Mutating a minibinder against fimbrial protein HifB

The target is the fimbrial protein HifB of Haemophilus influenzae, or a domain of it. Its site centers on a strand that offers backbone hydrogen bonds and a mix of hydrophobic and basic side chains, with tyrosine-bearing loops nearby.

Target sequence: MLDIPPKPDAAFLAKHGSFMQIAIRSRLKLFYRPAKLSLDPFDAMKKVVFKATPKGVLVDNQTPYYMNYIGLLHQNKPAKNVKMVAPFSQAVFEAKGVRSGDKLKWVLVNDYGADQEGDAIAQ

Starting binder, 64 residues: MLKLKLVFEKDKVKVNDVELDVSDKLREYVTEVDVEGEDGEFEEEDYIVRIDPARKILVIEEKE

Predicted structure:
């Protein structure tokens, strides 16, 4: 059964900007991207640094974008506590036995909803 | 029908009952919002808005 909200009138739209109506309820992450960020989003994904630590991988995101990681592999084993890393922020993804020079494979969901895969070398 | 109310001000954006201070133009922002509807995309004078309920995201981009 669909809820059908009332249509907005022209005066409401002119006063409040754009208005869209949807029949299905969802809780969404809203990303707001200003114009003129210093890096292209695909280049920014390559600028994230992955550092070996005793607890796993320190993911150092010194870019203006959220990095919405959904996976990180070391020796084909998934890291734990994988999560989104805020702009200019760090997080630790838990993994055993990560050493400098080890190859990592990451997966994130970009703010256009597409999966993006890549590689990195643990520092 | 999409129930998404957008209000754009100088350094603020309001989406339904959620308000973001976006005065720092050097980074992205994220929040959560409840909306009704399906995926879509629409364009305003200064913004592009994309909705992907399957990925549970809504993206607002400022135009250049």
């Amino acid at each position: 059964m669909l809820d059908i909200p009332p249509k907005p009138d022209a005066a409401f739209l002119a006063k409040h900007g754009s208005f869209m109506q949807i029949a299905i309820r969802s809780r969404l992450k809203l990303f707001y991207r200003p114009a003129k960020l210093s890096l292209d989003p695909f280049d920014a994904m390559k600028k994230v640094v992955f550092k070996a630590t005793p607890k796993g991988v320190l993911v150092d995101n010194q870019t203006p974008y959220y990095m919405n990681y959904i996976g990180l592999l070391h020796q084909n084993k998934p890291a734990k506590n994988v999560k989104m890393v805020a702009p200019f922020s760090q997080a630790v993804f838990e993994a055993k036995g990560v050493r400098s020079g080890d190859k990592l494979k990451w997966v994130l969901v970009n703010d256009y909803g597409a999966d993006q895969e890549g590689d990195a070398i643990a520092q | 029908m999409l129930k998404l109310k957008l209000v754009f001000e100088k350094d603020k954006v309001k989406v339904n009952d959620v308000e973001l201070d976006v005065s720092d133009k050097l980074r992205e922002y994220v929040t959560e919002v409840d909306v009704e509807g399906e995926d879509g995309e629409f364009e305003e004078e200064d913004y592009i808005v994309r909705i992907d309920p399957a990925r549970k995201i809504l993206v607002i981009e400022e135009k250049e």

All structures and binding outcomes here are predictions, with no measurements behind them. Every mutation is in the binder, and each mutant is made from and compared with the incumbent, the best design so far.

1. Q: Is D52→F/K56→G a predicted improvement over the starting design? A: Yes, an improvement, and it becomes the incumbent. Binder D52 only grazes target G113, whereas F52 rests against both Y112 and G113. G56 gives up packing with target L28 but keeps the backbone hydrogen bond to K29. The new aromatic contact plausibly outweighs that loss, though neither mutation is tested alone.

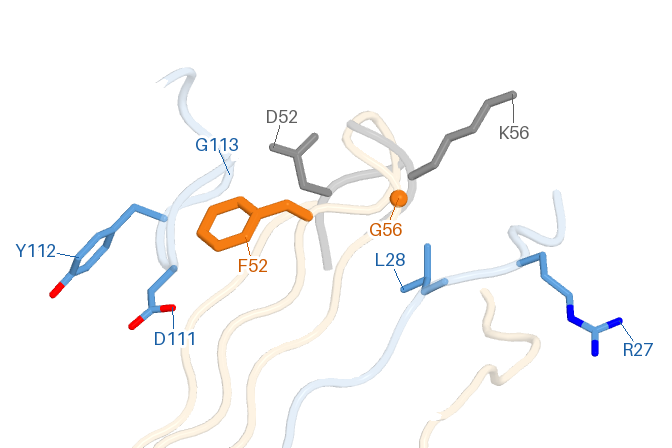
K56→G and D52→F near target L28, Y112 and G113, with old side chains gray, new ones orange and target residues blue. Each close-up shows one of several predicted models, with close polar atoms joined by dashes; a bond that most other predictions lack is treated as absent in the text.

2. Q: Which direction does predicted binding move with R27→S/E32→L/E38→D/P53→L? A: Sharply downward. Binder S27 reaches target L37 but loses arginine's hydrogen bond to Y66 and contact with P87. Binder L32 cannot keep the salt bridge to target R27, and binder Y29 stops packing against target Y32. These losses probably outweigh L53's closer contact with target L28; position 38 has no lasting contact.

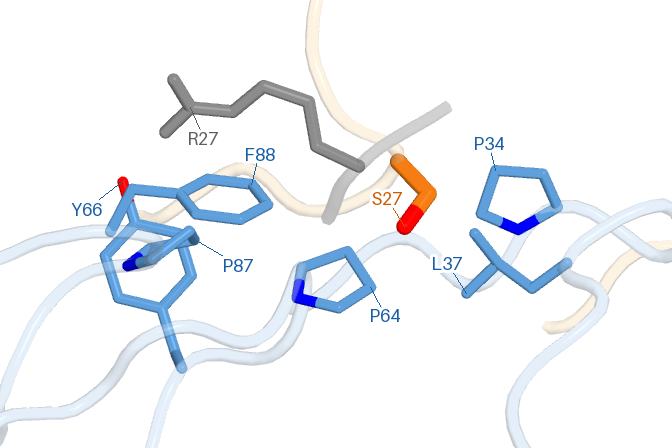
R27→S near target L37, Y66 and P87.

3. Q: True or false: E28→L/E36→D/I57→A/E64→S is predicted to bind less tightly than the incumbent. A: True, far less tightly, and no reliable bound arrangement emerges. In the incumbent, E28 forms a salt bridge with target R33 and lies against Y65 and Y66, while binder I57 covers target F31 and G113. Losing these seems more costly than changing the peripheral binder residues E36 and E64.

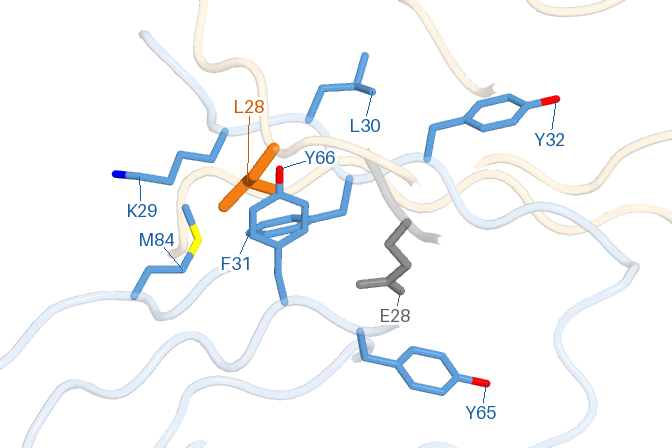
E28→L laid onto the incumbent's pose, near target F31, Y65 and Y66.

4. Q: Does Y29→L/V35→N weaken or strengthen the modelled association? A: It weakens it greatly, leaving the binder's placement uncertain. Incumbent Y29 and V35 belong to a strand paired with the target's, and their side chains meet target Y32 and L28, respectively. Removing an aromatic ring and setting a polar amide beside leucine could each undermine this pairing.

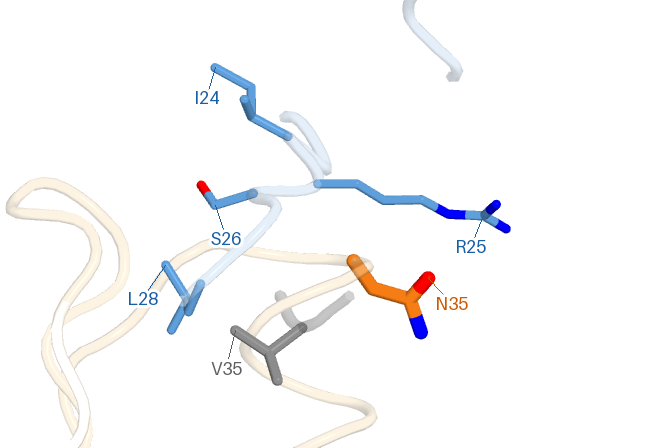
V35→N superposed on the incumbent's pose, near target S26 and L28.

5. Q: Is I60→V/E62→W an improvement in computed binding? A: Yes, and both mutations carry forward. The smaller V60 keeps isoleucine's contacts with target L30 and Y32. W62 retains contacts with target Y32, R33 and P34 while giving up A35. Elsewhere, binder R27 gains target P64 and binder V30 loses target M84. Tryptophan's broad ring may suit the tyrosine and proline surface, but its contribution is not isolated.

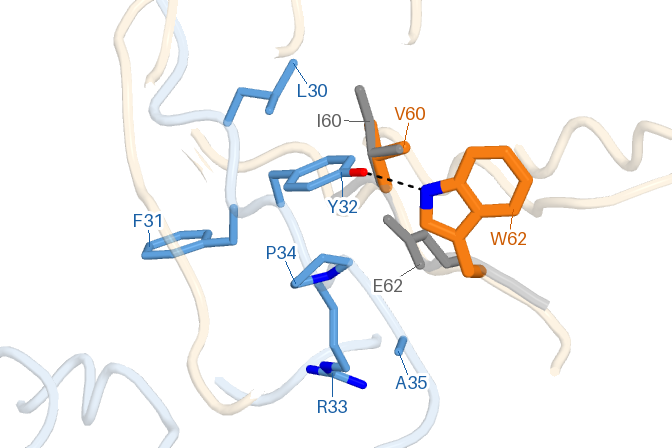
E62→W and I60→V beside target L30, Y32 and P34.

6. Q: Which way does expected binding move with L6→I/K25→R/E36→S/E61→Y? A: Far downward. Y61 still lies against target R33 but has no charge for the salt bridge, and neighboring binder W62 loses its packing with target Y32 and backbone bond to R33. The short S36 only brushes target R25. Binder positions 6 and 25 make little contact before or after, so the lost acids are likelier causes.

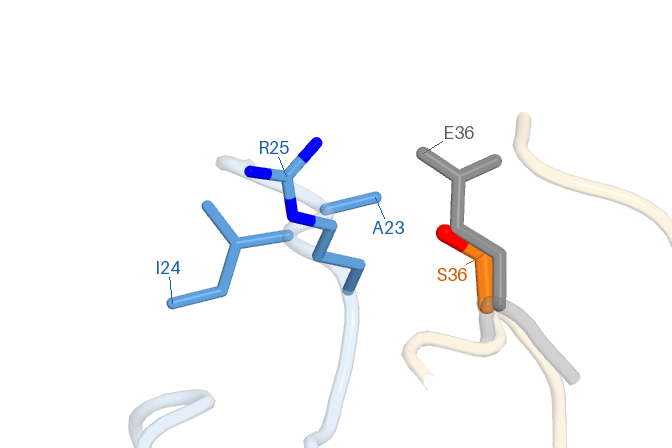
E36→S near target A23, I24 and R25.

7. Q: True or false: V30→L/I57→L is expected to bind less tightly than the incumbent. A: True, by a wide margin, with no dependable pose. Incumbent V30 and I57 both contact target F31, and V30 also meets target Y66. Leucine is hydrophobic too, but lacks their strand-favoring beta branch, so shape may matter here as much as oiliness.

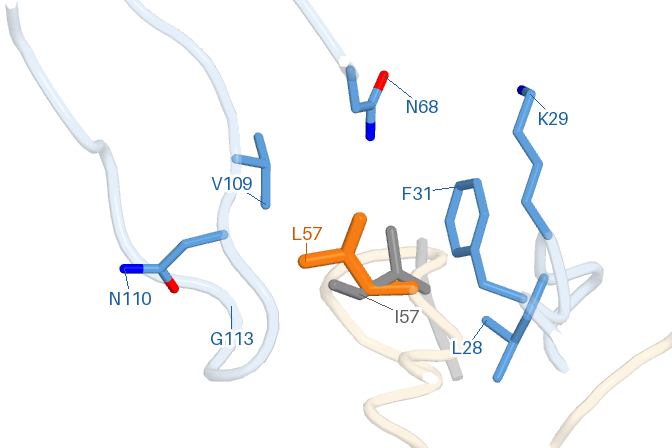
I57→L overlaid on the incumbent's pose, near target K29, F31 and G113.

8. Q: Does L4→D/E38→R/R55→L/E64→Q weaken or strengthen the predicted association? A: It weakens it severely. Binder R55 forms a salt bridge with target D115, hydrogen-bonds to the G113 backbone and leans on V109; leucine keeps only packing with G113. This is probably the main loss, since the other mutated positions make marginal contact. Binder K5 also ends up near the like-charged target R25.

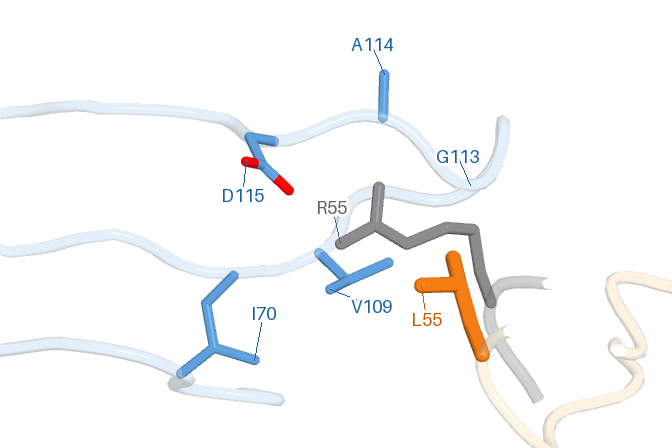
R55→L near target V109, G113 and D115.

9. Q: Is V22→Y/V60→Y a predicted improvement over the incumbent? A: No, it is a large step backward, and the complex cannot be modelled with confidence. Both incumbent valines sit against target Y32, with V60 also touching target L30. Two bulky tyrosines probably overcrowd this patch.

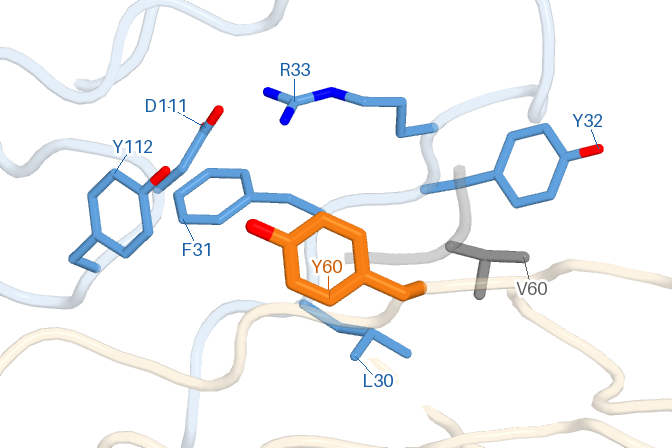
V60→Y near target L30, F31 and Y32.

10. Q: Which direction does computed binding take with E28→Q/V30→E/E36→R/L58→K? A: Steeply downward. Neutral Q28 loses the salt bridge to target R33. E30 puts a charge against target F31 and Y66, as K58 does against target L28 and L30, probably at a cost in lost hydration. R36 shifts from target R25 to A23, and binder W62 loses contact with target P34. New salt bridges elsewhere, to target K29 and R25, apparently cannot compensate.

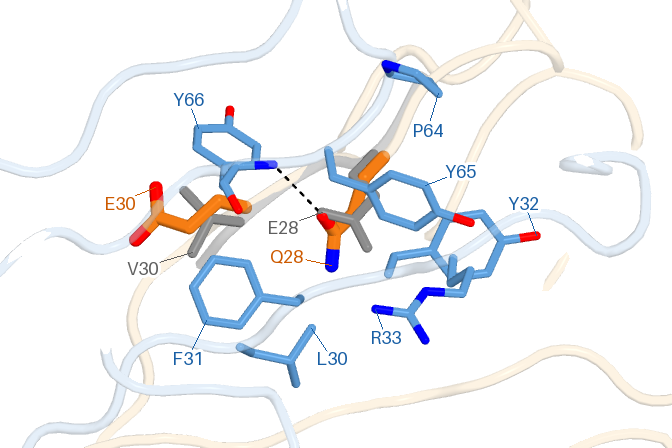
E28→Q and V30→E near target F31, R33 and Y66.

11. Q: True or false: E28→M/V60→F has weaker predicted binding than the incumbent. A: True, much weaker, and its position on the target is unresolved. Methionine cannot reproduce binder E28's salt bridge to target R33. Phenylalanine may crowd target L30 and Y32, as suspected for tyrosine in mutant 9. Either mutation could be responsible.

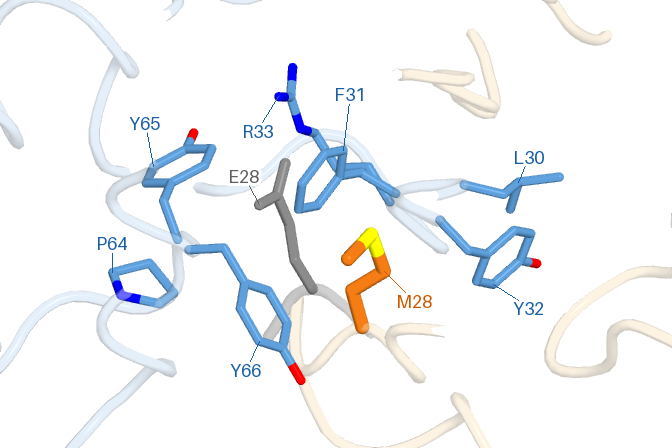
E28→M laid onto the incumbent's pose, near target R33, Y65 and Y66.

12. Q: Does L26→V/E38→D weaken or strengthen the computed association? A: It weakens it. Binder loop residue L26 lightly touches target L37, P64 and F88, and the shorter valine no longer reaches F88. Neither acid at binder position 38 holds a steady contact. Such small differences do not clearly explain the decline.

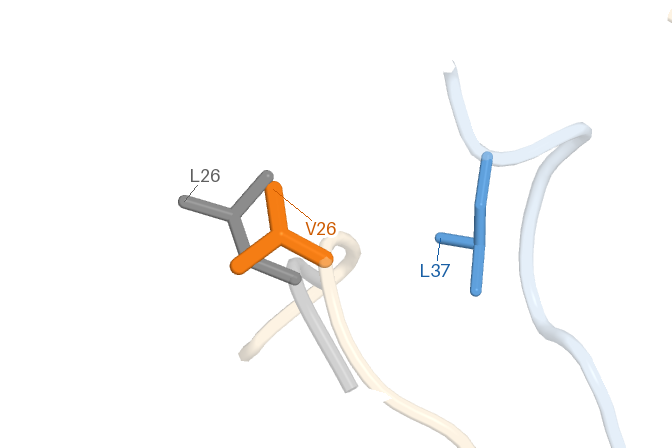
L26→V beside target L37.

13. Q: Is L6→A/K25→A an improvement in modelled binding? A: No, it is a major setback. Binder A6 trades a glancing contact with target L30 for equally faint ones with target M1 and L2. A25 settles against target P34, while binder V30 gains target K29 and binder V59 leaves target D111. The contacts explain little; shrinking binder L6 might disturb the binder's own core.

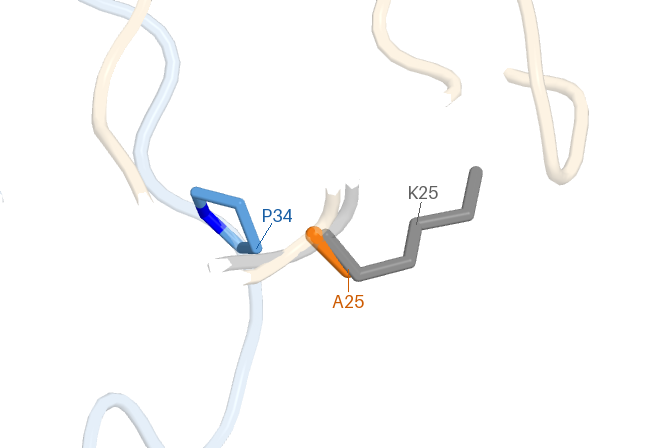
K25→A beside target P34, with the old binder laid onto the new pose.

14. Q: Which way does predicted binding move with V15→L/D24→N/E32→Y/L58→M? A: Downward. Y32 of the binder lies against target R27 and K29 but forfeits the salt bridge to R27. M58 keeps its backbone bonds and contact with target L30, yet loses L28. Both losses plausibly contribute. Binder L15 preserves contact with target L30, and N24 sheds only a faint touch on target P34.

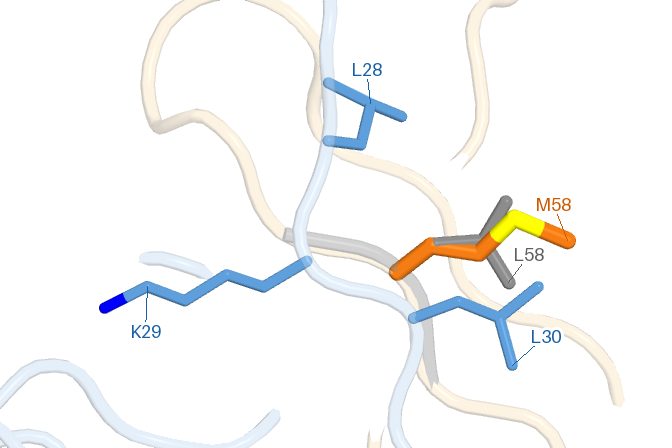
L58→M near target L28, K29 and L30.

15. Q: True or false: L4→D/L26→I/V33→E/L58→A is computed to bind less tightly than the incumbent. A: True, it binds less tightly in the model. Binder E33 and A58 keep their backbone bonds, but both lose packing with target L30, which D4 no longer grazes either. Binder L2 picks up contact there, probably too little to restore the hydrophobic cover. Binder I26 changes little, while binder E61 loses its salt bridge to target R33.

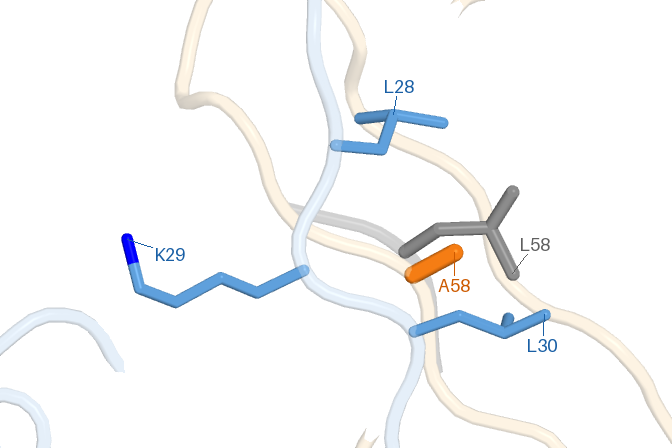
L58→A near target L28, K29 and L30.

16. Q: Does K3→N/E44→Y/E61→D/E64→Q weaken or strengthen the predicted association? A: It strengthens it, making this mutant the incumbent. Two previously unengaged positions reach the target's N-terminal segment: N3 makes a backbone bond with target I4 and meets P6, while Y44 rests on target L2 and hydrogen-bonds to the D3 backbone. D61 preserves the salt bridge to target R33, and Q64 still just brushes target K36. Binder W62 gains target K36 but loses Y32 and its backbone pairing with R33. The wider interface probably explains the gain, though no single mutation can take credit.

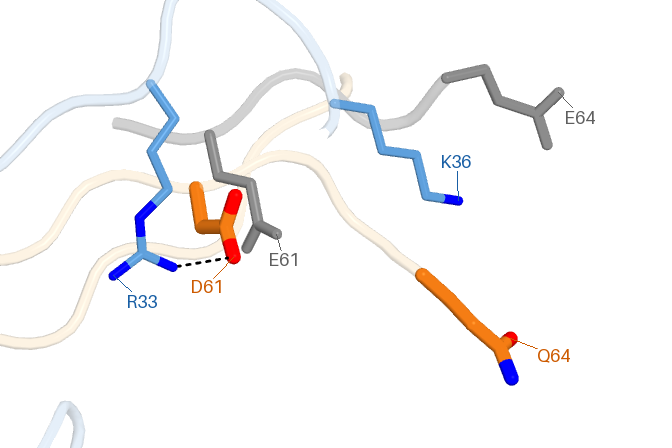
E61→D and E64→Q near target R33 and K36.

Mutant 16 is the best design overall, with far better predicted binding than the start and a confidently modelled interface. It carries K3→N/E44→Y/D52→F/K56→G/I60→V/E61→D/E62→W/E64→Q.

Final sequence: MLNLKLVFEKDKVKVNDVELDVSDKLREYVTEVDVEGEDGEFEYEDYIVRIFPARGILVVDWKQ

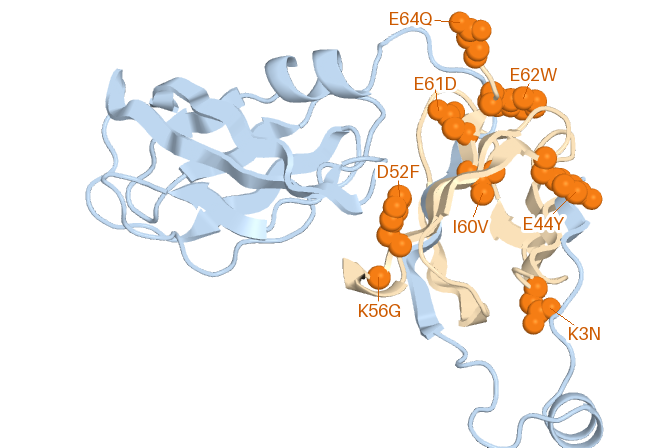
The final complex, with the target pale blue, the binder pale orange and side chains that differ from the start as orange spheres.

What does this target want? Because mutations come in groups, preferences at single positions are inferences. The predictions favor two binder strands, residues 29–35 and 56–62, paired along target S26–R33. Hydrophobic side chains of fitting shape support them: binder V30 and I57 against target F31, binder V33, V35 and L58 over target L28 and L30, and binder V22 and Y29 against target Y32. Binder position 60 appears to suit valine or isoleucine.

Around this core, the predictions favor acids at binder positions 28 and 61 for target R33, an acid at 32 for target R27, and arginine at 55 for target D115. Aromatics at binder positions 44, 52 and 62 accompany the gains, as does contact with the target's N-terminal segment. They disfavor removing those salt bridges, putting polar or charged groups on the hydrophobic patches, reshaping or trimming the aliphatic side chains that cover them, and placing an aromatic ring at binder position 60.